Student: The target is the eukaryotic 13 kDa ribonucleoprotein-associated protein: MSAQPNPKAFPLANAQLTNQILDLIQQAQHYKQLKKGANEATKTLNRGICEFIVMTADVEPIEIVLHLPLLCEDKNVPYVFLPSKTALGRACGVSRPVIAASVTTNEARELNAQIQAVKNEIEKLLI

The starting nanobody, numbered sequentially along its chain, is: QVQLQESGGGLVQPGGSLRLSCAASGRIPSSSADSWFRQAPGKEREFVAVAMRKSGRKFYADSVQGRFTVSRDDAKNTVYLQMNSLKPEDTAVYYCAILTLGPDDEVVEYWGQGTQVTVSS

Tutor: Every structure and outcome here reflects a computed view of the interface, not a laboratory measurement.

Student: How does the first candidate, V50D/K54H, fare?

Tutor: It comes out behind the starting design in the prediction. In the binder's CDR2, Asp50 gives up valine's contact with target Phe10, while His54 stays against target Glu73 but loses lysine's salt bridge to Asp74. Either loss could matter. The starting design remains our template.

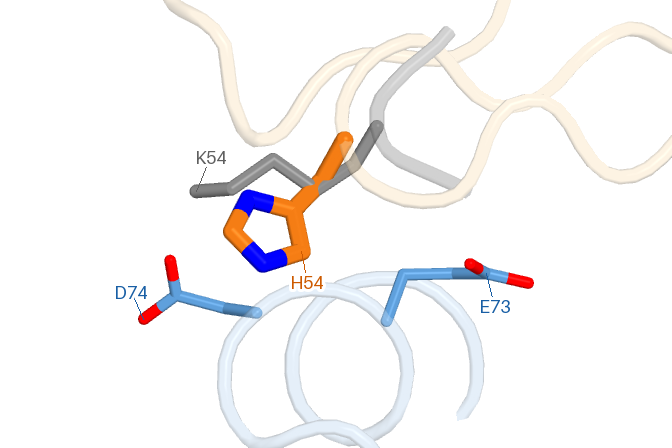
The K54H swap beside target Glu73 and Asp74, with the old side chain gray, the new one orange and target residues blue. Throughout, dashed lines are the polar contacts of just the one model drawn; a bond that most other predictions lack is treated as absent in the text.

Student: What about T100V/D105Y in CDR3?

Tutor: The calculation strongly favors it, and it becomes the template. Binder Asp105 only grazes target His67, whereas Tyr105 lies against Thr42, His67 and Leu71 and hydrogen-bonds to Asn46. A ring with a hydroxyl suits that partly polar patch. Binder position 100 hardly reaches target Leu70 either way, so tyrosine is the likelier contributor, though the swaps aren't separated.

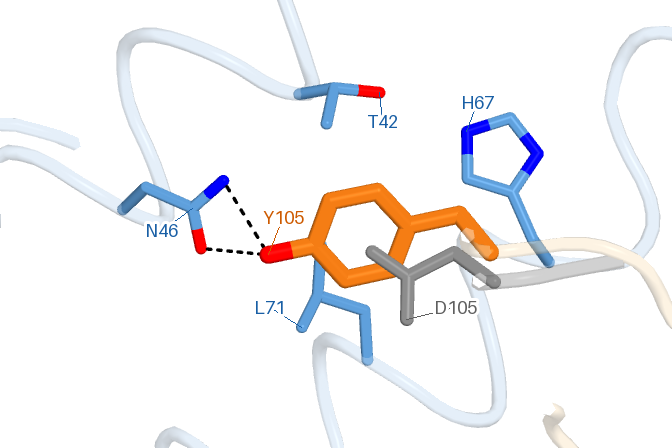
D105Y with target Thr42, Asn46, His67 and Leu71.

Student: And L99V?

Tutor: The modelled interaction gets much weaker. Binder Leu99 only brushes target Leu66 and Leu70, and valine brushes just Leu70. Elsewhere, binder Phe37 loses target Pro7, and binder Val107 loses target Leu70. Leucine may therefore help shape the binding surface.

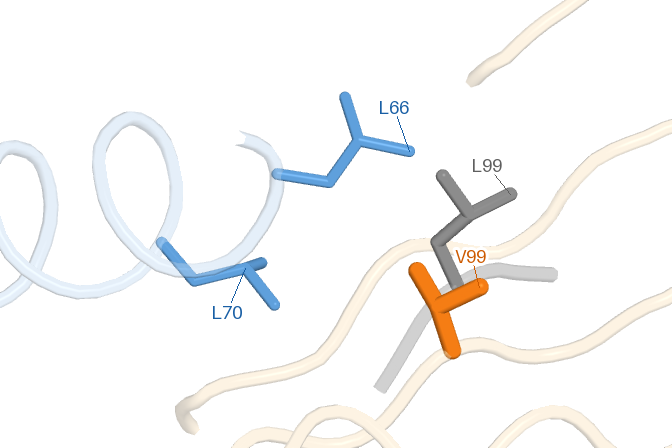
L99V near target Leu66 and Leu70.

Student: What happens with L101A/Y105D?

Tutor: It scores below the template. Binder Leu101 spans target His67, Leu70 and Leu71, but alanine reaches only Leu70. Binder Asp105 keeps only His67 of tyrosine's partners. Both swaps reduce coverage of this target helix, so both may contribute.

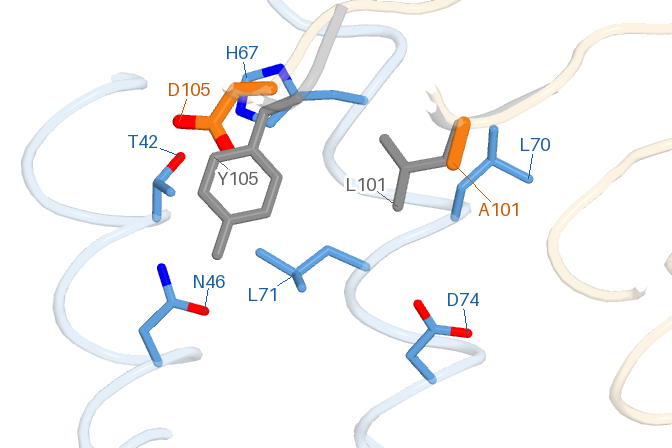
L101A and Y105D with target residues including Asn46, His67, Leu70 and Leu71.

Student: How does L99I compare?

Tutor: It is disfavored by the calculation, though less than valine. Binder Ile99 settles against target Leu70, yet binder Val107 again loses that residue. Both replacements branch next to the backbone, a shape that may fit poorly here.

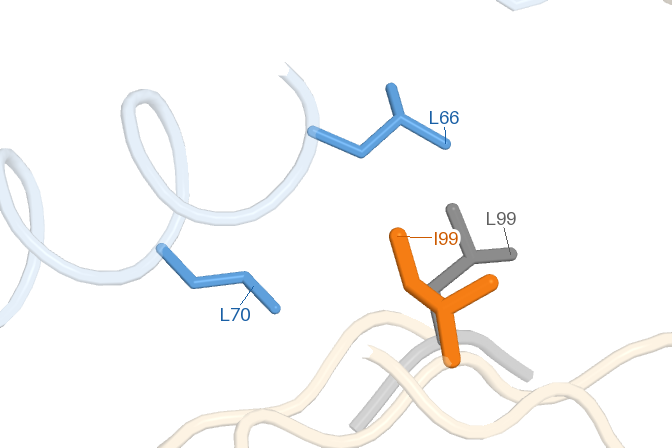
L99I beside target Leu66 and Leu70.

Student: What does V50F do?

Tutor: It is predicted to be very damaging. The new ring meets target Lys8 instead of Phe10, while binder Tyr105 and Val107 lose target Leu71 and Leu70, respectively. The added bulk plausibly shifts how the nanobody sits.

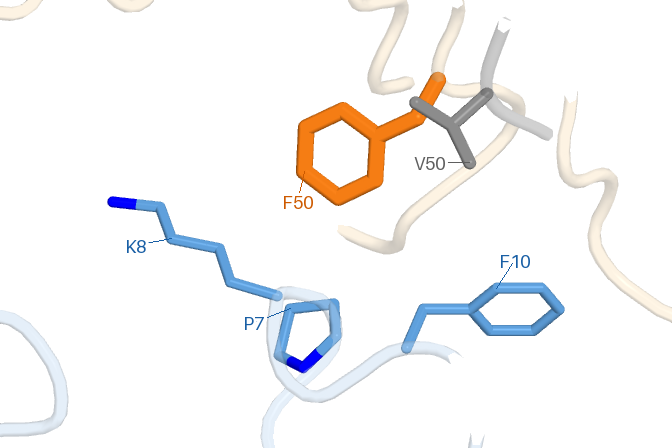
V50F with target Pro7, Lys8 and Phe10.

Student: And R57F, in CDR2?

Tutor: That candidate falls far behind in the prediction. Binder Arg57 forms salt bridges with target Glu73 and Glu123 and hydrogen-bonds to the backbone of Leu126. Phenylalanine rests on target Leu126 and Ile127, but nonpolar contact apparently cannot replace those polar bonds.

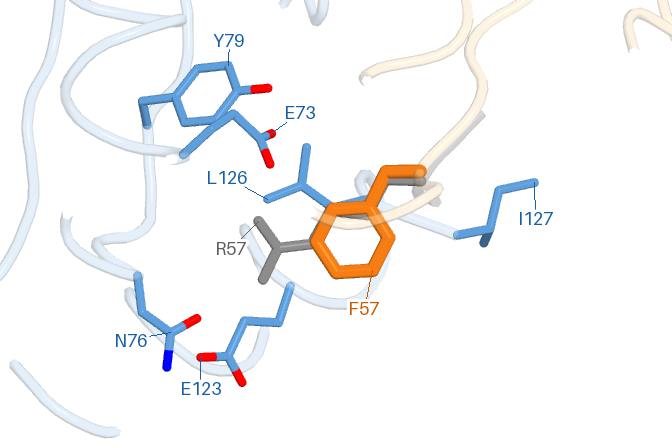
R57F among target Glu73, Glu123, Leu126 and Ile127.

Student: What comes of S32K, in CDR1?

Tutor: It scores far below the template. Binder Ser32 only skims target Leu70, and with lysine the prediction finds no reliable binding arrangement. A long, charged side chain may not fit, but there are no dependable contacts to confirm that.

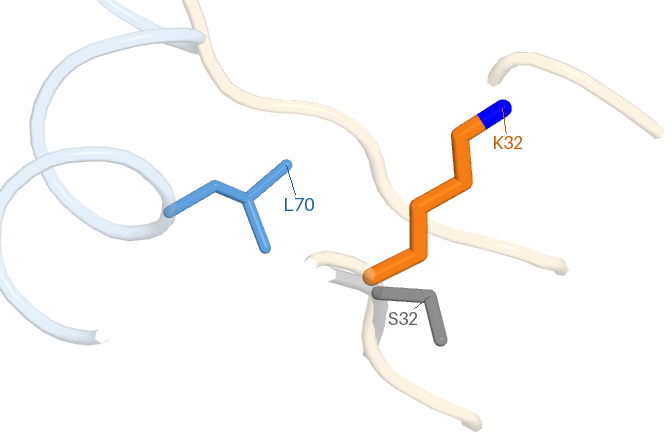
S32K laid onto the template's pose, near target Leu70.

Student: How about F59P/Y105A?

Tutor: The calculation strongly disfavors it. In CDR2, Phe59 lies against target Phe10 and Pro11, whereas proline scarcely reaches Phe10 and Leu125 and may also distort the binder's backbone. Binder Ala105 keeps target His67 but loses Thr42, Asn46 and Leu71. The cost can't be divided between the swaps.

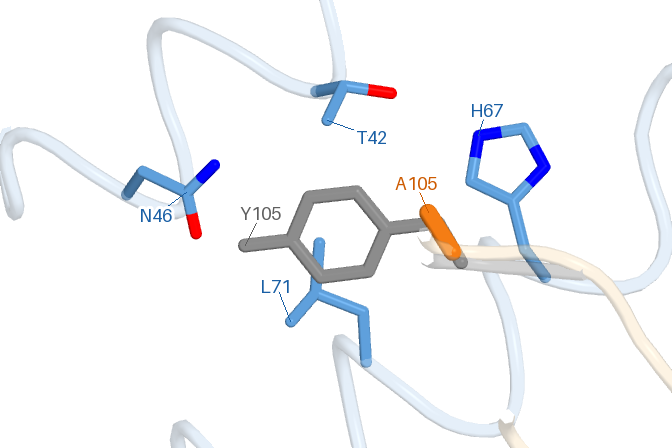
Y105A with target Thr42, Asn46, His67 and Leu71.

Student: What about A33S/M52Y?

Tutor: It comes out ahead in the prediction and becomes the template. In CDR2, Tyr52 keeps methionine's contact with target Glu73 and adds Leu70, while CDR1 position 33 remains marginal. Binder Arg57 gains a hydrogen bond to target Asn76, although binder Lys54 loses its salt bridge. The broader ring may explain the gain, but neither swap appears alone.

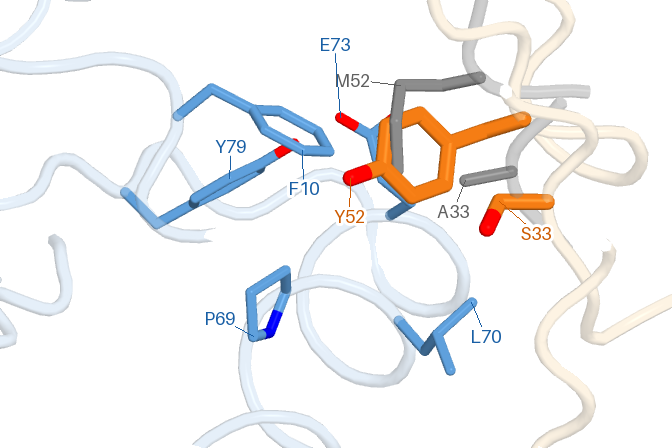
A33S and M52Y with target residues including Leu70, Glu73 and Tyr79.

Student: And F59L?

Tutor: The modelled interaction gets stronger, so this swap joins the template. Binder Phe59, by now against target Pro11, Leu125 and Leu126, gives way to a leucine touching Phe10 and Leu126. Binder Arg57 trades its Asn76 hydrogen bond for one to the target's Leu126 backbone, and framework Trp111 reaches target Lys8. A smaller hydrophobic side chain may let its neighbors settle better.

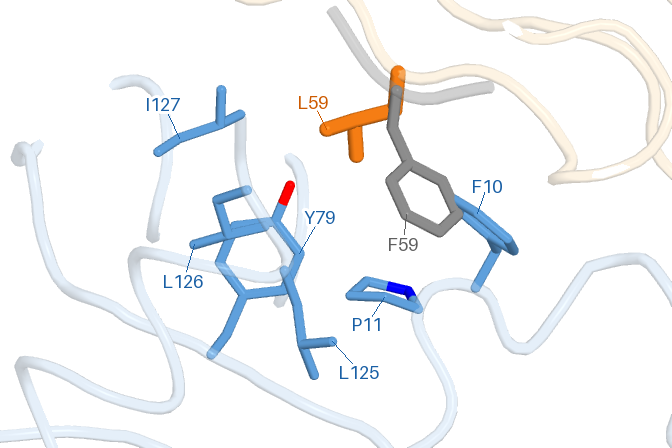
F59L among target Phe10, Pro11, Leu125 and Leu126.

Student: Where does Y52R land?

Tutor: Far behind the template in the prediction. Arginine hydrogen-bonds to target Tyr79 and the Phe10 backbone but gives up Leu70. Framework Phe37 also loses target Pro7 and Lys8, and framework Phe47 loses Phe10. The new bonds seem not to repay the lost packing.

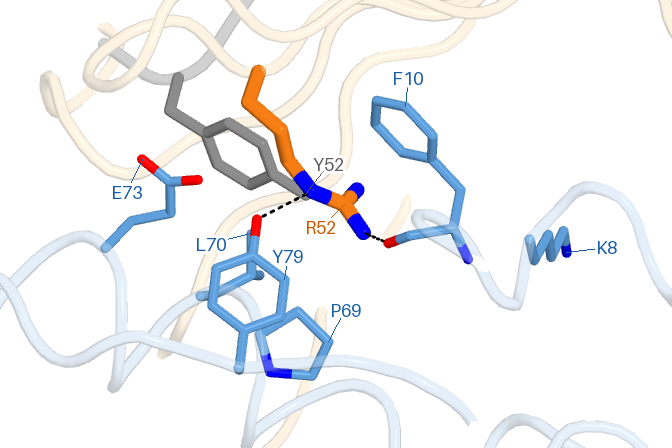
Y52R with target Phe10, Leu70, Glu73 and Tyr79.

Student: What is the result for S32F/V107I?

Tutor: It is predicted to be highly damaging, and the contacts don't explain why. Binder Ile107 meets target Leu66, His67 and Leu70 just as valine does, and binder Phe32 only grazes Leu70. Given S32K, crowding at position 32 is possible, but isoleucine could also be responsible.

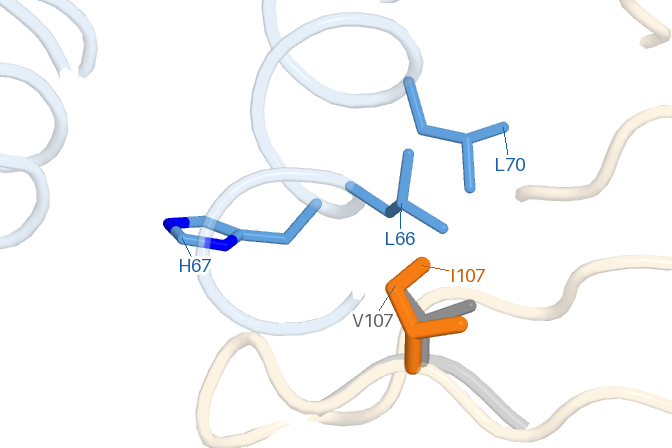
V107I beside target Leu66, His67 and Leu70.

Student: And R57Y/V107Y?

Tutor: The modelled interaction becomes far weaker. Binder Tyr57 still touches target Glu73 and Leu126 and hydrogen-bonds to Asn76, but arginine's salt bridges and backbone bond disappear. Binder Tyr107 adds target Glu63 to valine's contacts. Losing the charge is a likely cause, as with R57F, though the bulkier residue at 107 may share the blame.

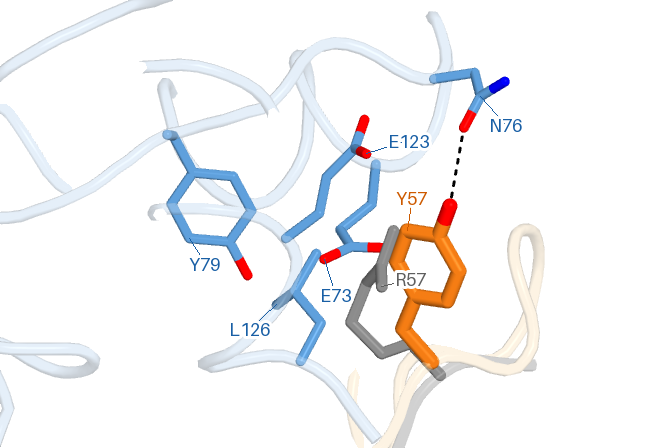
R57Y among target Glu73, Asn76, Glu123 and Leu126.

Student: How does S55Y/Y105V do?

Tutor: It scores below the template. In CDR2, Ser55 hydrogen-bonds to target Glu73, whereas tyrosine leans on Asp74 and Asn76 instead. Binder Val105 retains only target His67, losing the Asn46 bond and the wider coverage. Either swap could account for the drop.

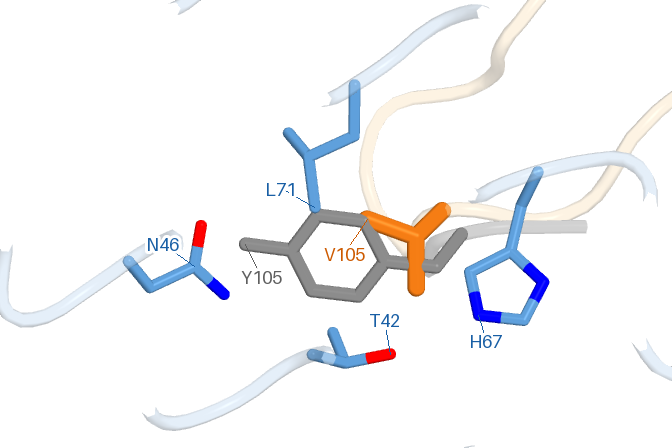
Y105V with target Thr42, Asn46, His67 and Leu71.

Student: Which design is best overall?

Tutor: The template carrying A33S/M52Y/F59L/T100V/D105Y. It comes out far ahead of the start in the prediction, with a confidently modelled interface.

Its sequence is: QVQLQESGGGLVQPGGSLRLSCAASGRIPSSSSDSWFRQAPGKEREFVAVAYRKSGRKLYADSVQGRFTVSRDDAKNTVYLQMNSLKPEDTAVYYCAILVLGPDYEVVEYWGQGTQVTVSS

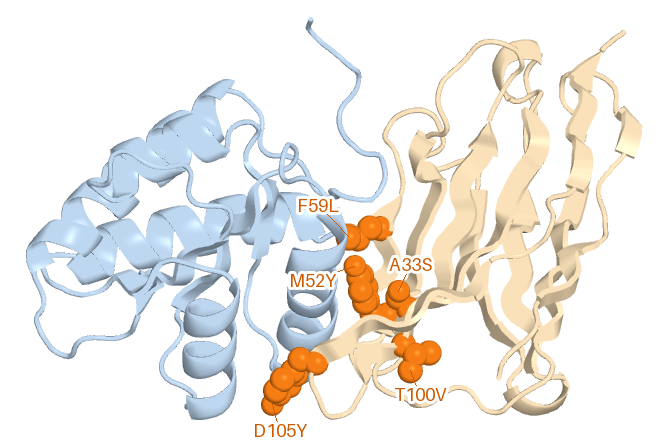
The whole final complex, with the target pale blue, the binder pale orange and side chains that differ from the start as orange spheres.

Student: So what does this target want from a binder?

Tutor: The predictions favor hydrophobic coverage of the target helix bearing Leu66, His67, Leu70 and Leu71, supplied by binder Tyr52, Leu101, Tyr105 and Val107. Tyr105 also bonds to target Asn46, and every candidate replacing it falls behind, though always alongside another swap.

The target's acidic residues call for positive charge and hydrogen-bond donors: binder Arg57 for Glu73 and Glu123, binder Ser55 for Glu73, and binder Ser31 for Asp74. Against the target's Pro7, Lys8 and Phe10 loop, the favored binder places aromatic Phe37, Phe47 and Trp111 and the smaller Leu59, while its Glu109 pairs with target Lys8.

The predictions also favor keeping binder Ser32, Val50 and Leu99, despite their sparse contacts. They argue against large side chains at 32 and 50, valine or isoleucine at 99, arginine at 52, and trading the charge at 57 for an aromatic ring.